Reading a nanobody interface with ribosome-binding factor A

The target is ribosome-binding factor A from Geobacter sp.: MVKRSDKVGEEIHKIISELLIKGLKDPRIGFLTITGVKMTPDLRQATVYFTVHGSDEDKKNSEAGLNSAKGYIRKEIGQALKMRFVPEVLFKYDTSLDYGQHIESILKEIGATDDGEQS

The starting design is a 121-residue nanobody: QVQLVESGGGLVQAGGSLRLSCAASGFTSGPKVMAWYRQAPGKEREWVAAIIARDDSTRYADSVKGRFTISRDNAKNTVYLQMNSLKPEDTAVYYCNVIAVLRGGNSIMYWGQGTQVTVSA

The predicted pose of the binder on its target:
């Protein structure tokens, strides 16, 4: 059985994928990975988990850039979902990823190509 | 639309083996990193293993090295986790994970719904 909060979270995940393809205009945002979206059961809050490929400085800069873009991202979510309550959007760094610097460097390296996914 | 479907979970006695499969579909250029994660009740999700599409190199968490093997079938976009010498502490929901690189260089993770693995003493 799929909860409505899980379904809305999947839709938000798709919307954010489309926004990333389009490009966010904040230069502080480096190469980042969206690791997931978690909705509260009351549908009032979406937490978007992310990681970045780089230094602690890159993490801090990307966090600041994402927070600066929060209003734009929330607006796009509300327009796409046509909900009466547009959820608050929080960005949290995902600390559960621990597959080593080699994989992170590979992701940064291949992120420089034009062979990206489109949804 | 991107979909990941796990299978192969179940109940097994300690010392036994299971093979998990994850079929990935809906990608235009294919995933770049495929991985398995697991989550035991009340614990955070933890990474288990990854395979890199470019060269099939593999990485493992220390807790599973020598017991688990990740592999894939290029033709079918399917990733496998062969789990040998299973222990009760391996009990968890196992999630398939893929990382796609998007146009513009950012990445996004996709997750499966999970498959339960239970290892009895």
């Amino acid at each position: 059985m799929v909860k409505r909060s899980d379904k809305v979270g999947e839709e938000i995940h798709k919307i954010i994928s489309e926004l990333l393809i389009k490009g966010l205009k904040d230069p502080r945002i480096g190469f980042l990975t969206i690791t997931g979206v978690k909705m509260t059961p009351d549908l009032r809050q979406a937490t978007v988990y992310f990681t970045v490929h780089g230094s602690d400085e890159d993490k801090k800069n990307s966090e600041a850039g994402l927070n600066s873009a929060k209003g734009y991202i929330r607006k796009e979510i509300g327009q796409a979902l046509k909900m009466r309550f547009v959820p608050e959007v929080l960005f949290k760094y995902d600390t559960s990823l621990d597959y080593g610097q080699h994989i992170e460097s590979i992701l940064k390296e291949i992120g420089a190509t034009d062979d990206g996914e489109q949804s | 639309q991107v979909q990941l479907v796990e299978s192969g979970g179940g109940l097994v006695q300690a010392g036994g083996s299971l093979r998990l499969s994850c079929a990935a579909s809906g990608f235009t250029s294919g995933p770049k990193v495929m991985a398995w994660y697991r989550q035991a009740p009340g614990k955070e999700r933890e990474w288990v293993a990854a395979i890199i599409a470019r060269d099939d190199s593999t990485r493992y968490a220390d807790s599973v090295k020598g017991r688990f093997t990740i592999s894939r079938d290029n033709a079918k976009n399917t990733v496998y986790l062969q789990m040998n010498s299973l222990k009760p502490e391996d009990t968890a929901v196992y999630y398939c994970n893929v990382i796609a690189v998007l146009r513009g260089g950012n990445s996004i993770m996709y997750w499966g719904q999970g498959t339960q693995v239970t290892v009895s003493a």

The site spans the target's helix around H13 to I21, the loop and strand leading to T35, and the stretch from T95 into its last helix. Numbering runs sequentially along each chain, without an antibody scheme. Nothing here is measured: all structures and binding effects are computed. Each candidate is made from the best design so far and compared with it.

1. Q: True or false: L to H at position 102 changes binding very little. A: False; predicted binding deteriorates sharply. The binder's L102, in CDR3, rests on target L20 and I21, and with histidine no reliable complex emerges. A polar ring probably suits this greasy patch poorly.

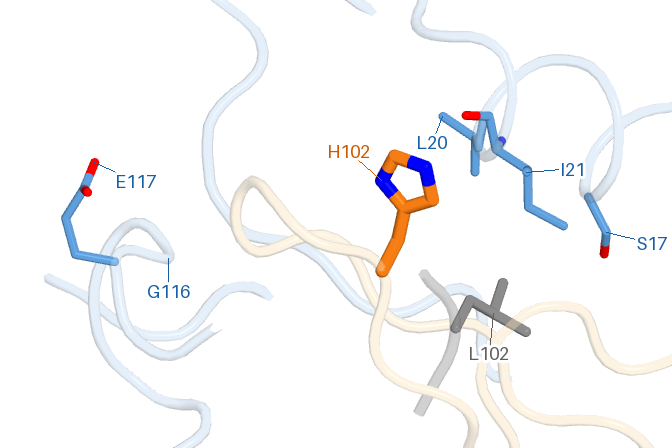
L to H at position 102 near target S17, L20 and I21, with the old side chain gray, the new one orange and target residues blue. Dashes in these pictures mark polar contacts in a single prediction; the text goes by what most predictions agree on, which may be fewer bonds.

2. Q: How does the binder fare with L to R at position 102 and I to L at position 108? A: It is predicted to underperform badly, with no dependable binding mode. Arginine brings charge to the same hydrophobic patch, while leucine reshapes a CDR3 side chain that lay against target H13, S17 and I34. Either could contribute.

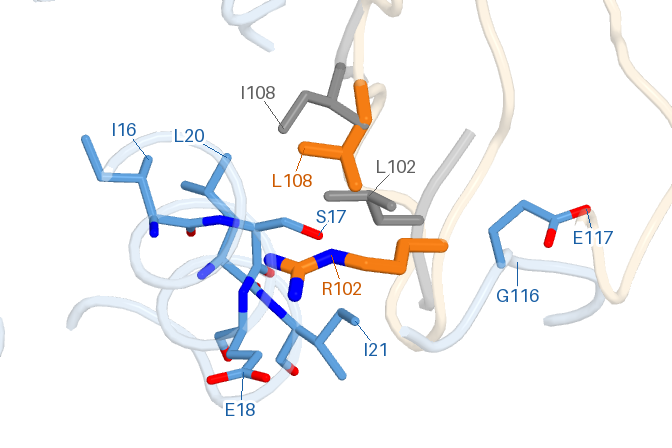
L to R at position 102 and I to L at position 108, overlaid on the earlier pose, near target S17, L20 and I21.

3. Q: What is the outcome of S to N at position 57 with S to G at position 107? A: A large predicted reduction, leaving the placement uncertain. Binder S57, in CDR2, has no lasting contact, but S107 in CDR3 pairs its backbone with target L32 and I34, like a sheet strand. Glycine may loosen that pairing, though it is not tested alone.

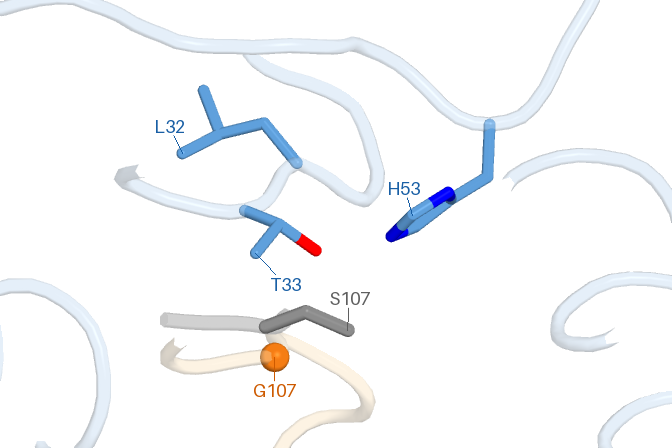
S to G at position 107 near target L32 and T33.

4. Q: Would M to Y at position 109 leave the nanobody binding any differently? A: Yes, far more weakly, by prediction. Binder M109 hydrogen-bonds through its backbone to target H13 and I34 and fits among T33, T35, L97 and Y99. Tyrosine yields no trustworthy structure; perhaps a rigid ring cannot follow the flexible methionine's path.

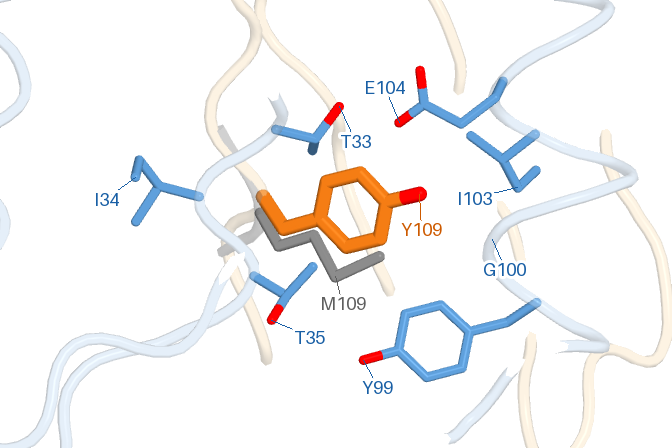
M to Y at position 109 near target T33, T35 and Y99.

5. Q: With S to P at position 107, would the complex be more or less stable? A: Much less stable in the prediction, which settles on no clear arrangement. Proline lacks a backbone NH and restricts the chain, so it likely breaks the serine's pairing with target L32 and I34.

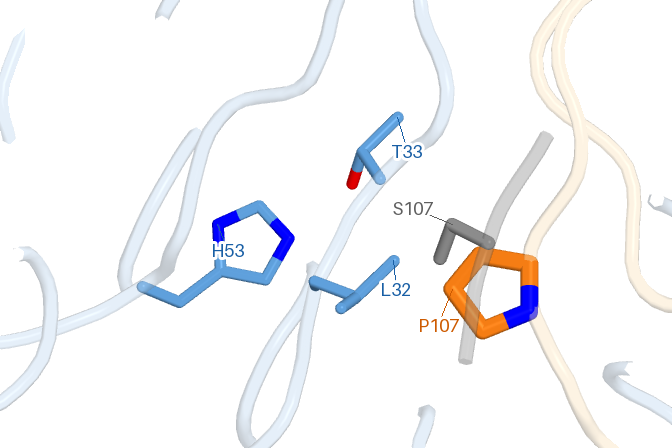
S to P at position 107, overlaid on the earlier pose, near target L32 and T33.

6. Q: Does A to Q at position 50 with N to G at position 106 impair binding? A: Yes, predicted binding is severely impaired, and the docking becomes unreliable. Binder A50, in CDR2, only grazes target I103, while N106 touches target L20 and L32 and hydrogen-bonds to the L32 backbone. Crowding by glutamine or loss of the asparagine's grip could be responsible.

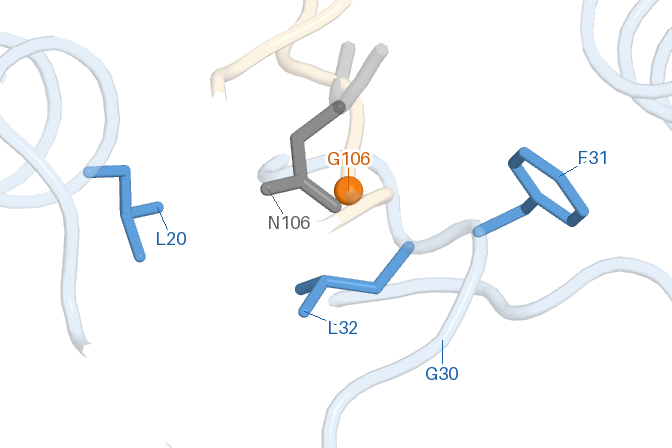
N to G at position 106 near target L20 and L32.

7. Q: True or false: R to P at position 54 makes little difference. A: False; predicted binding deteriorates, though less than in the earlier candidates. Binder R54, in CDR2, forms a salt bridge with target E109. Proline removes the charge and may bend the loop, and the resulting placement is doubtful.

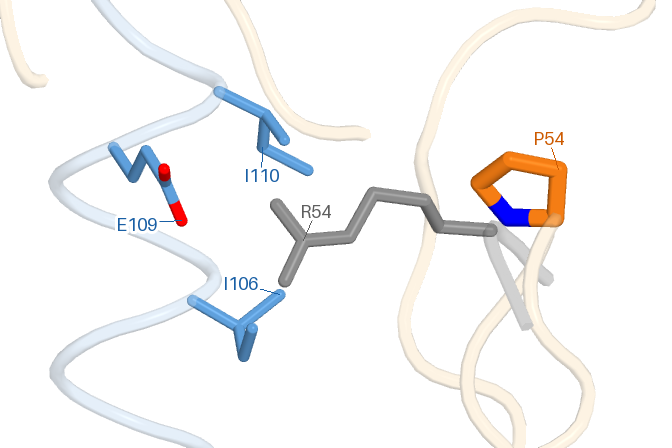
R to P at position 54, overlaid on the earlier pose, near target E109.

8. Q: How does Y to G at position 110 affect this binder? A: It probably underperforms by a wide margin, and no convincing complex appears. Binder Y110 leans on target H13. Glycine gives up that ring contact and may also slacken the end of CDR3.

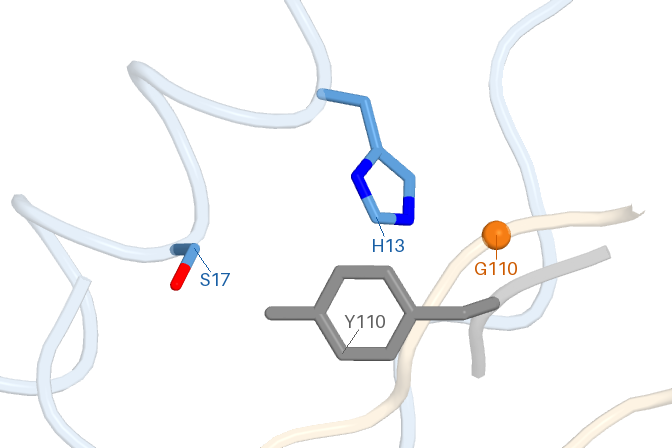
Y to G at position 110, overlaid on the earlier pose, near target H13 and S17.

9. Q: What comes of R to Y at position 54 with G to F at position 105? A: A steep reduction in predicted binding, without a well-defined pose. Tyrosine cannot keep the salt bridge to target E109, and phenylalanine adds bulk where CDR3 only brushed target F31 and G111. Their effects cannot be separated.

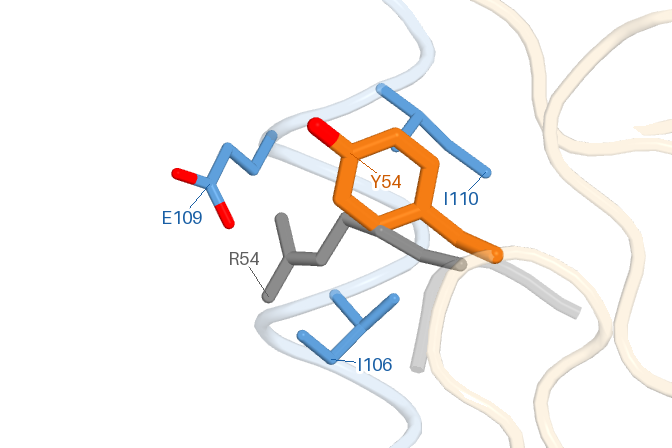
R to Y at position 54, overlaid on the earlier pose, near target I106, E109 and I110.

10. Q: Would L to F at position 102 with I to A at position 108 alter binding? A: Yes, it is expected to be far weaker, and the geometry is unresolved. One side chain grows against target L20 and I21, while the other shrinks away from H13, S17 and I34. Both remain hydrophobic, which suggests that shape matters too.

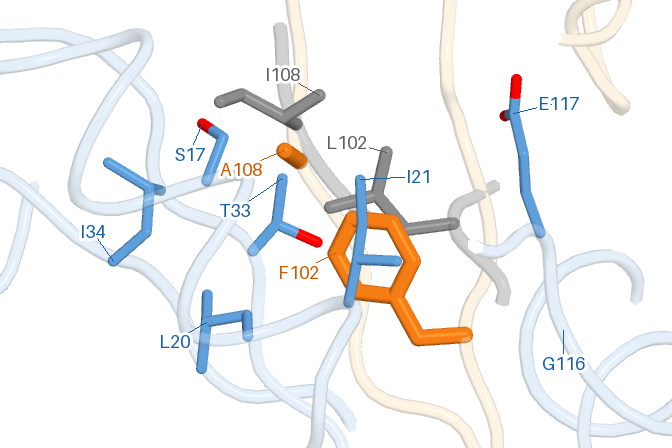
L to F at position 102 and I to A at position 108 near target S17, L20, I21 and I34.

11. Q: If N to Y at position 106 goes in, is the complex more or less stable? A: More stable, as computed. The tyrosine keeps the asparagine's contacts with target L20 and L32, reaches I29, and hydrogen-bonds to the backbone of L24 instead of L32. Binder G105 now pairs with the L32 backbone, and framework W47 meets target H102. A ring with a polar tip seems suited to this hydrophobic spot with an available backbone partner. This candidate becomes the best design so far.

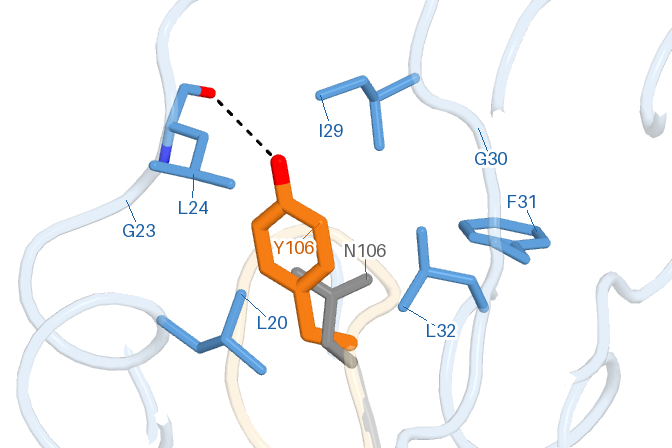
N to Y at position 106 near target L20, L24, I29 and L32.

12. Q: Does V to F at position 101 with I to L at position 108 impair binding? A: Yes, the prediction is weaker. In CDR3, phenylalanine presses on target L107 and I110, which valine only skimmed, but leucine at 108 keeps target S17 and I34 while losing L20. Binder S107 trades packing on target T33 for a hydrogen bond to it. The lost packing may outweigh the gains, but neither substitution is isolated.

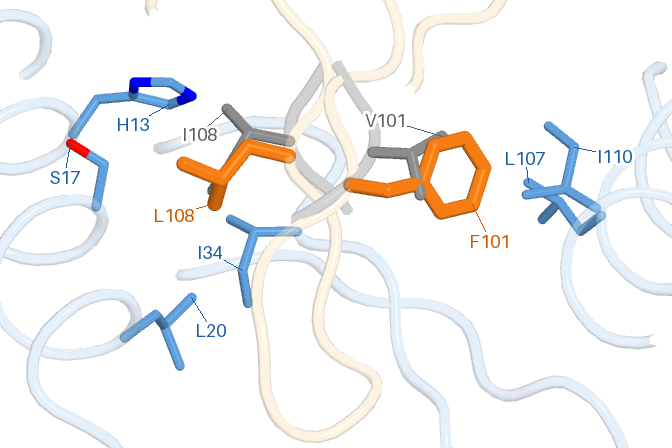
I to L at position 108 and V to F at position 101 near target S17, L20, I34, L107 and I110.

13. Q: True or false: S to G at position 107 with I to Y at position 108 barely changes binding. A: False; predicted binding falls heavily, and no credible pose remains. Glycine may loosen the pairing with target L32 and I34, and tyrosine may be too large for the isoleucine's place among S17, L20 and I34.

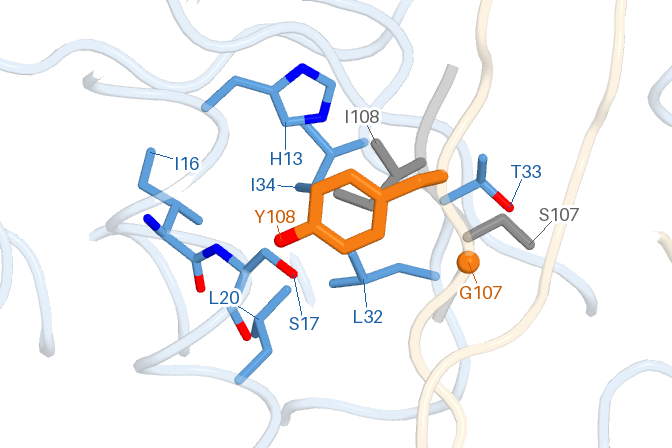
I to Y at position 108 and S to G at position 107 near target S17, L20, L32 and I34.

14. Q: How does the binder fare with S to L at position 107? A: It is predicted to underperform greatly. Leucine keeps the backbone pairing and the contact with target T33, and adds target F31 and L107, while binder Y106 loses its hydrogen bond to target L24. Bulk may displace the loop, though these contacts hardly explain so large a drop.

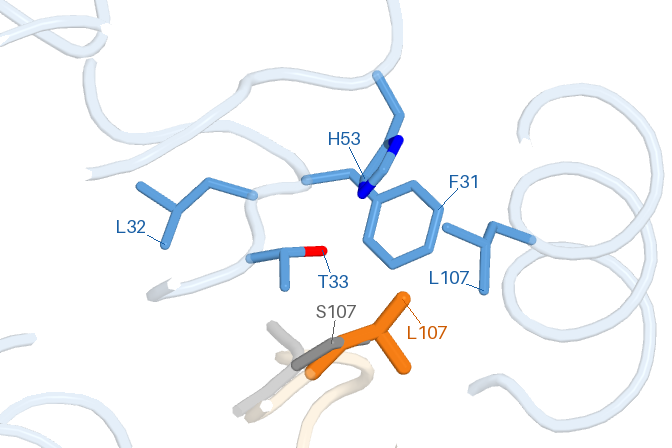
S to L at position 107 near target F31, T33 and L107.

15. Q: What is the outcome of P to A at position 31 with G to H at position 104? A: A predicted improvement. In CDR1, alanine gives up the proline's contact with target D114. In CDR3, where glycine scarcely reached target F31, histidine rests on F31 and D115 and hydrogen-bonds to D115 and the G111 backbone. Binder K32 gains a salt bridge to target D114 and packing on I110, and binder R103 meets target G23. Histidine's polar ring plausibly suits this aromatic and acidic corner, but the credit belongs to the pair. Both substitutions are carried forward.

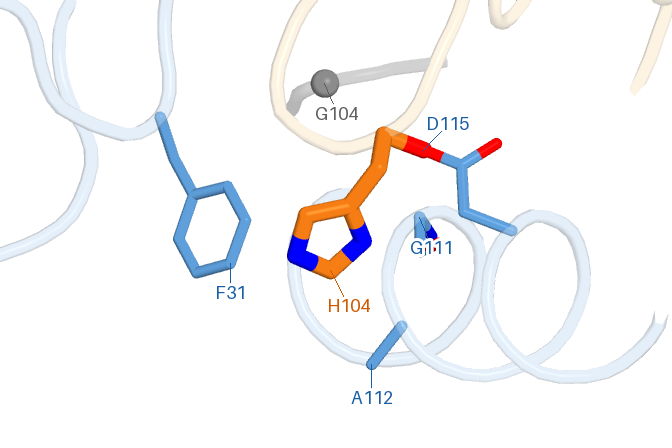
G to H at position 104 near target F31, G111 and D115.

16. Q: Would K to S at position 32 change binding? A: Yes, the modelled binding is weaker. Short, neutral serine loses the salt bridge to target D114 and hardly reaches I110. Binder H104 also loses packing and a hydrogen bond with target D115, suggesting that the two residues hold this acidic stretch together.

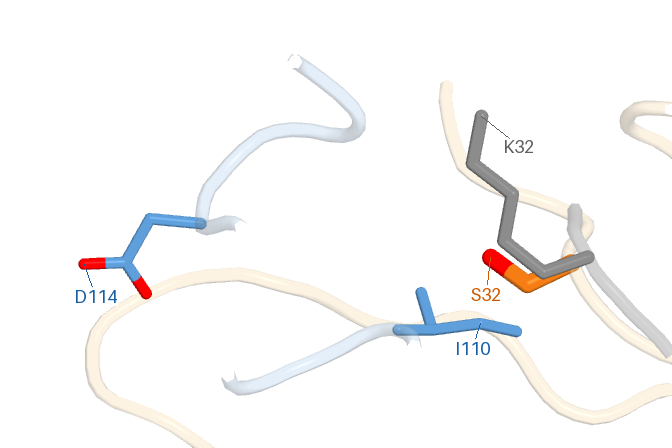
K to S at position 32 near target I110 and D114.

17. Q: With H to G at position 104 and Y to N at position 106, is the complex more or less stable? A: Far less stable, by prediction. Glycine loses the bonds to target G111 and D115. Asparagine keeps L20 and bonds to the L32 backbone, but gives up the tyrosine's packing on G23 and L32 and its bond to L24. Binder L102 also lets go of target S17, and R103 of I21. With A31 still present, the result suggests that the two rings jointly matter.

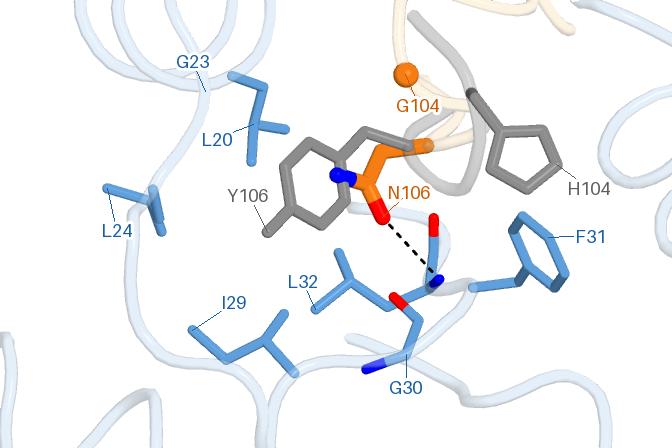
Y to N at position 106 and H to G at position 104 near target L20, L24, F31 and L32.

The best design overall is candidate 15, carrying P to A at position 31, G to H at position 104 and N to Y at position 106. Its interface is modelled with confidence, and it is predicted to bind far better than the start: QVQLVESGGGLVQAGGSLRLSCAASGFTSGAKVMAWYRQAPGKEREWVAAIIARDDSTRYADSVKGRFTISRDNAKNTVYLQMNSLKPEDTAVYYCNVIAVLRHGYSIMYWGQGTQVTVSA

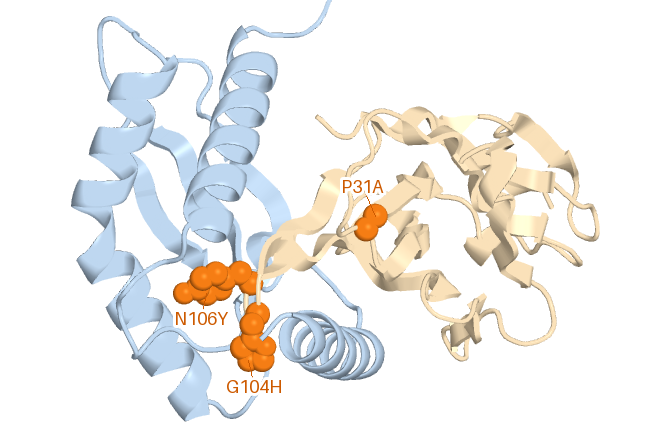
The final complex, with the target pale blue, the binder pale orange and side chains that differ from the start as orange spheres.

For this target, the predictions favor a CDR3 whose backbone, at positions 105, 107 and 109, pairs with target L32 and I34. Along it they favor small serine at 107, flexible methionine at 109, aliphatic L102 and I108 against the target helix from H13 to I21, and Y110 on target H13. Position 106 prefers a ring that covers target L20 and L32 and bonds to the L24 backbone. Target D114 and D115 appear to want a positive side chain at binder position 32 and a hydrogen-bonding ring at 104.

The predictions argue against proline or bulk at 107, histidine at 102, tyrosine at 109, and trimming away the side chains at 32 or 110. Replacing R54 also fares poorly, although its salt bridge is absent from the final model. Extra contacts are no guarantee of a predicted gain, especially when a neighbor loses its own.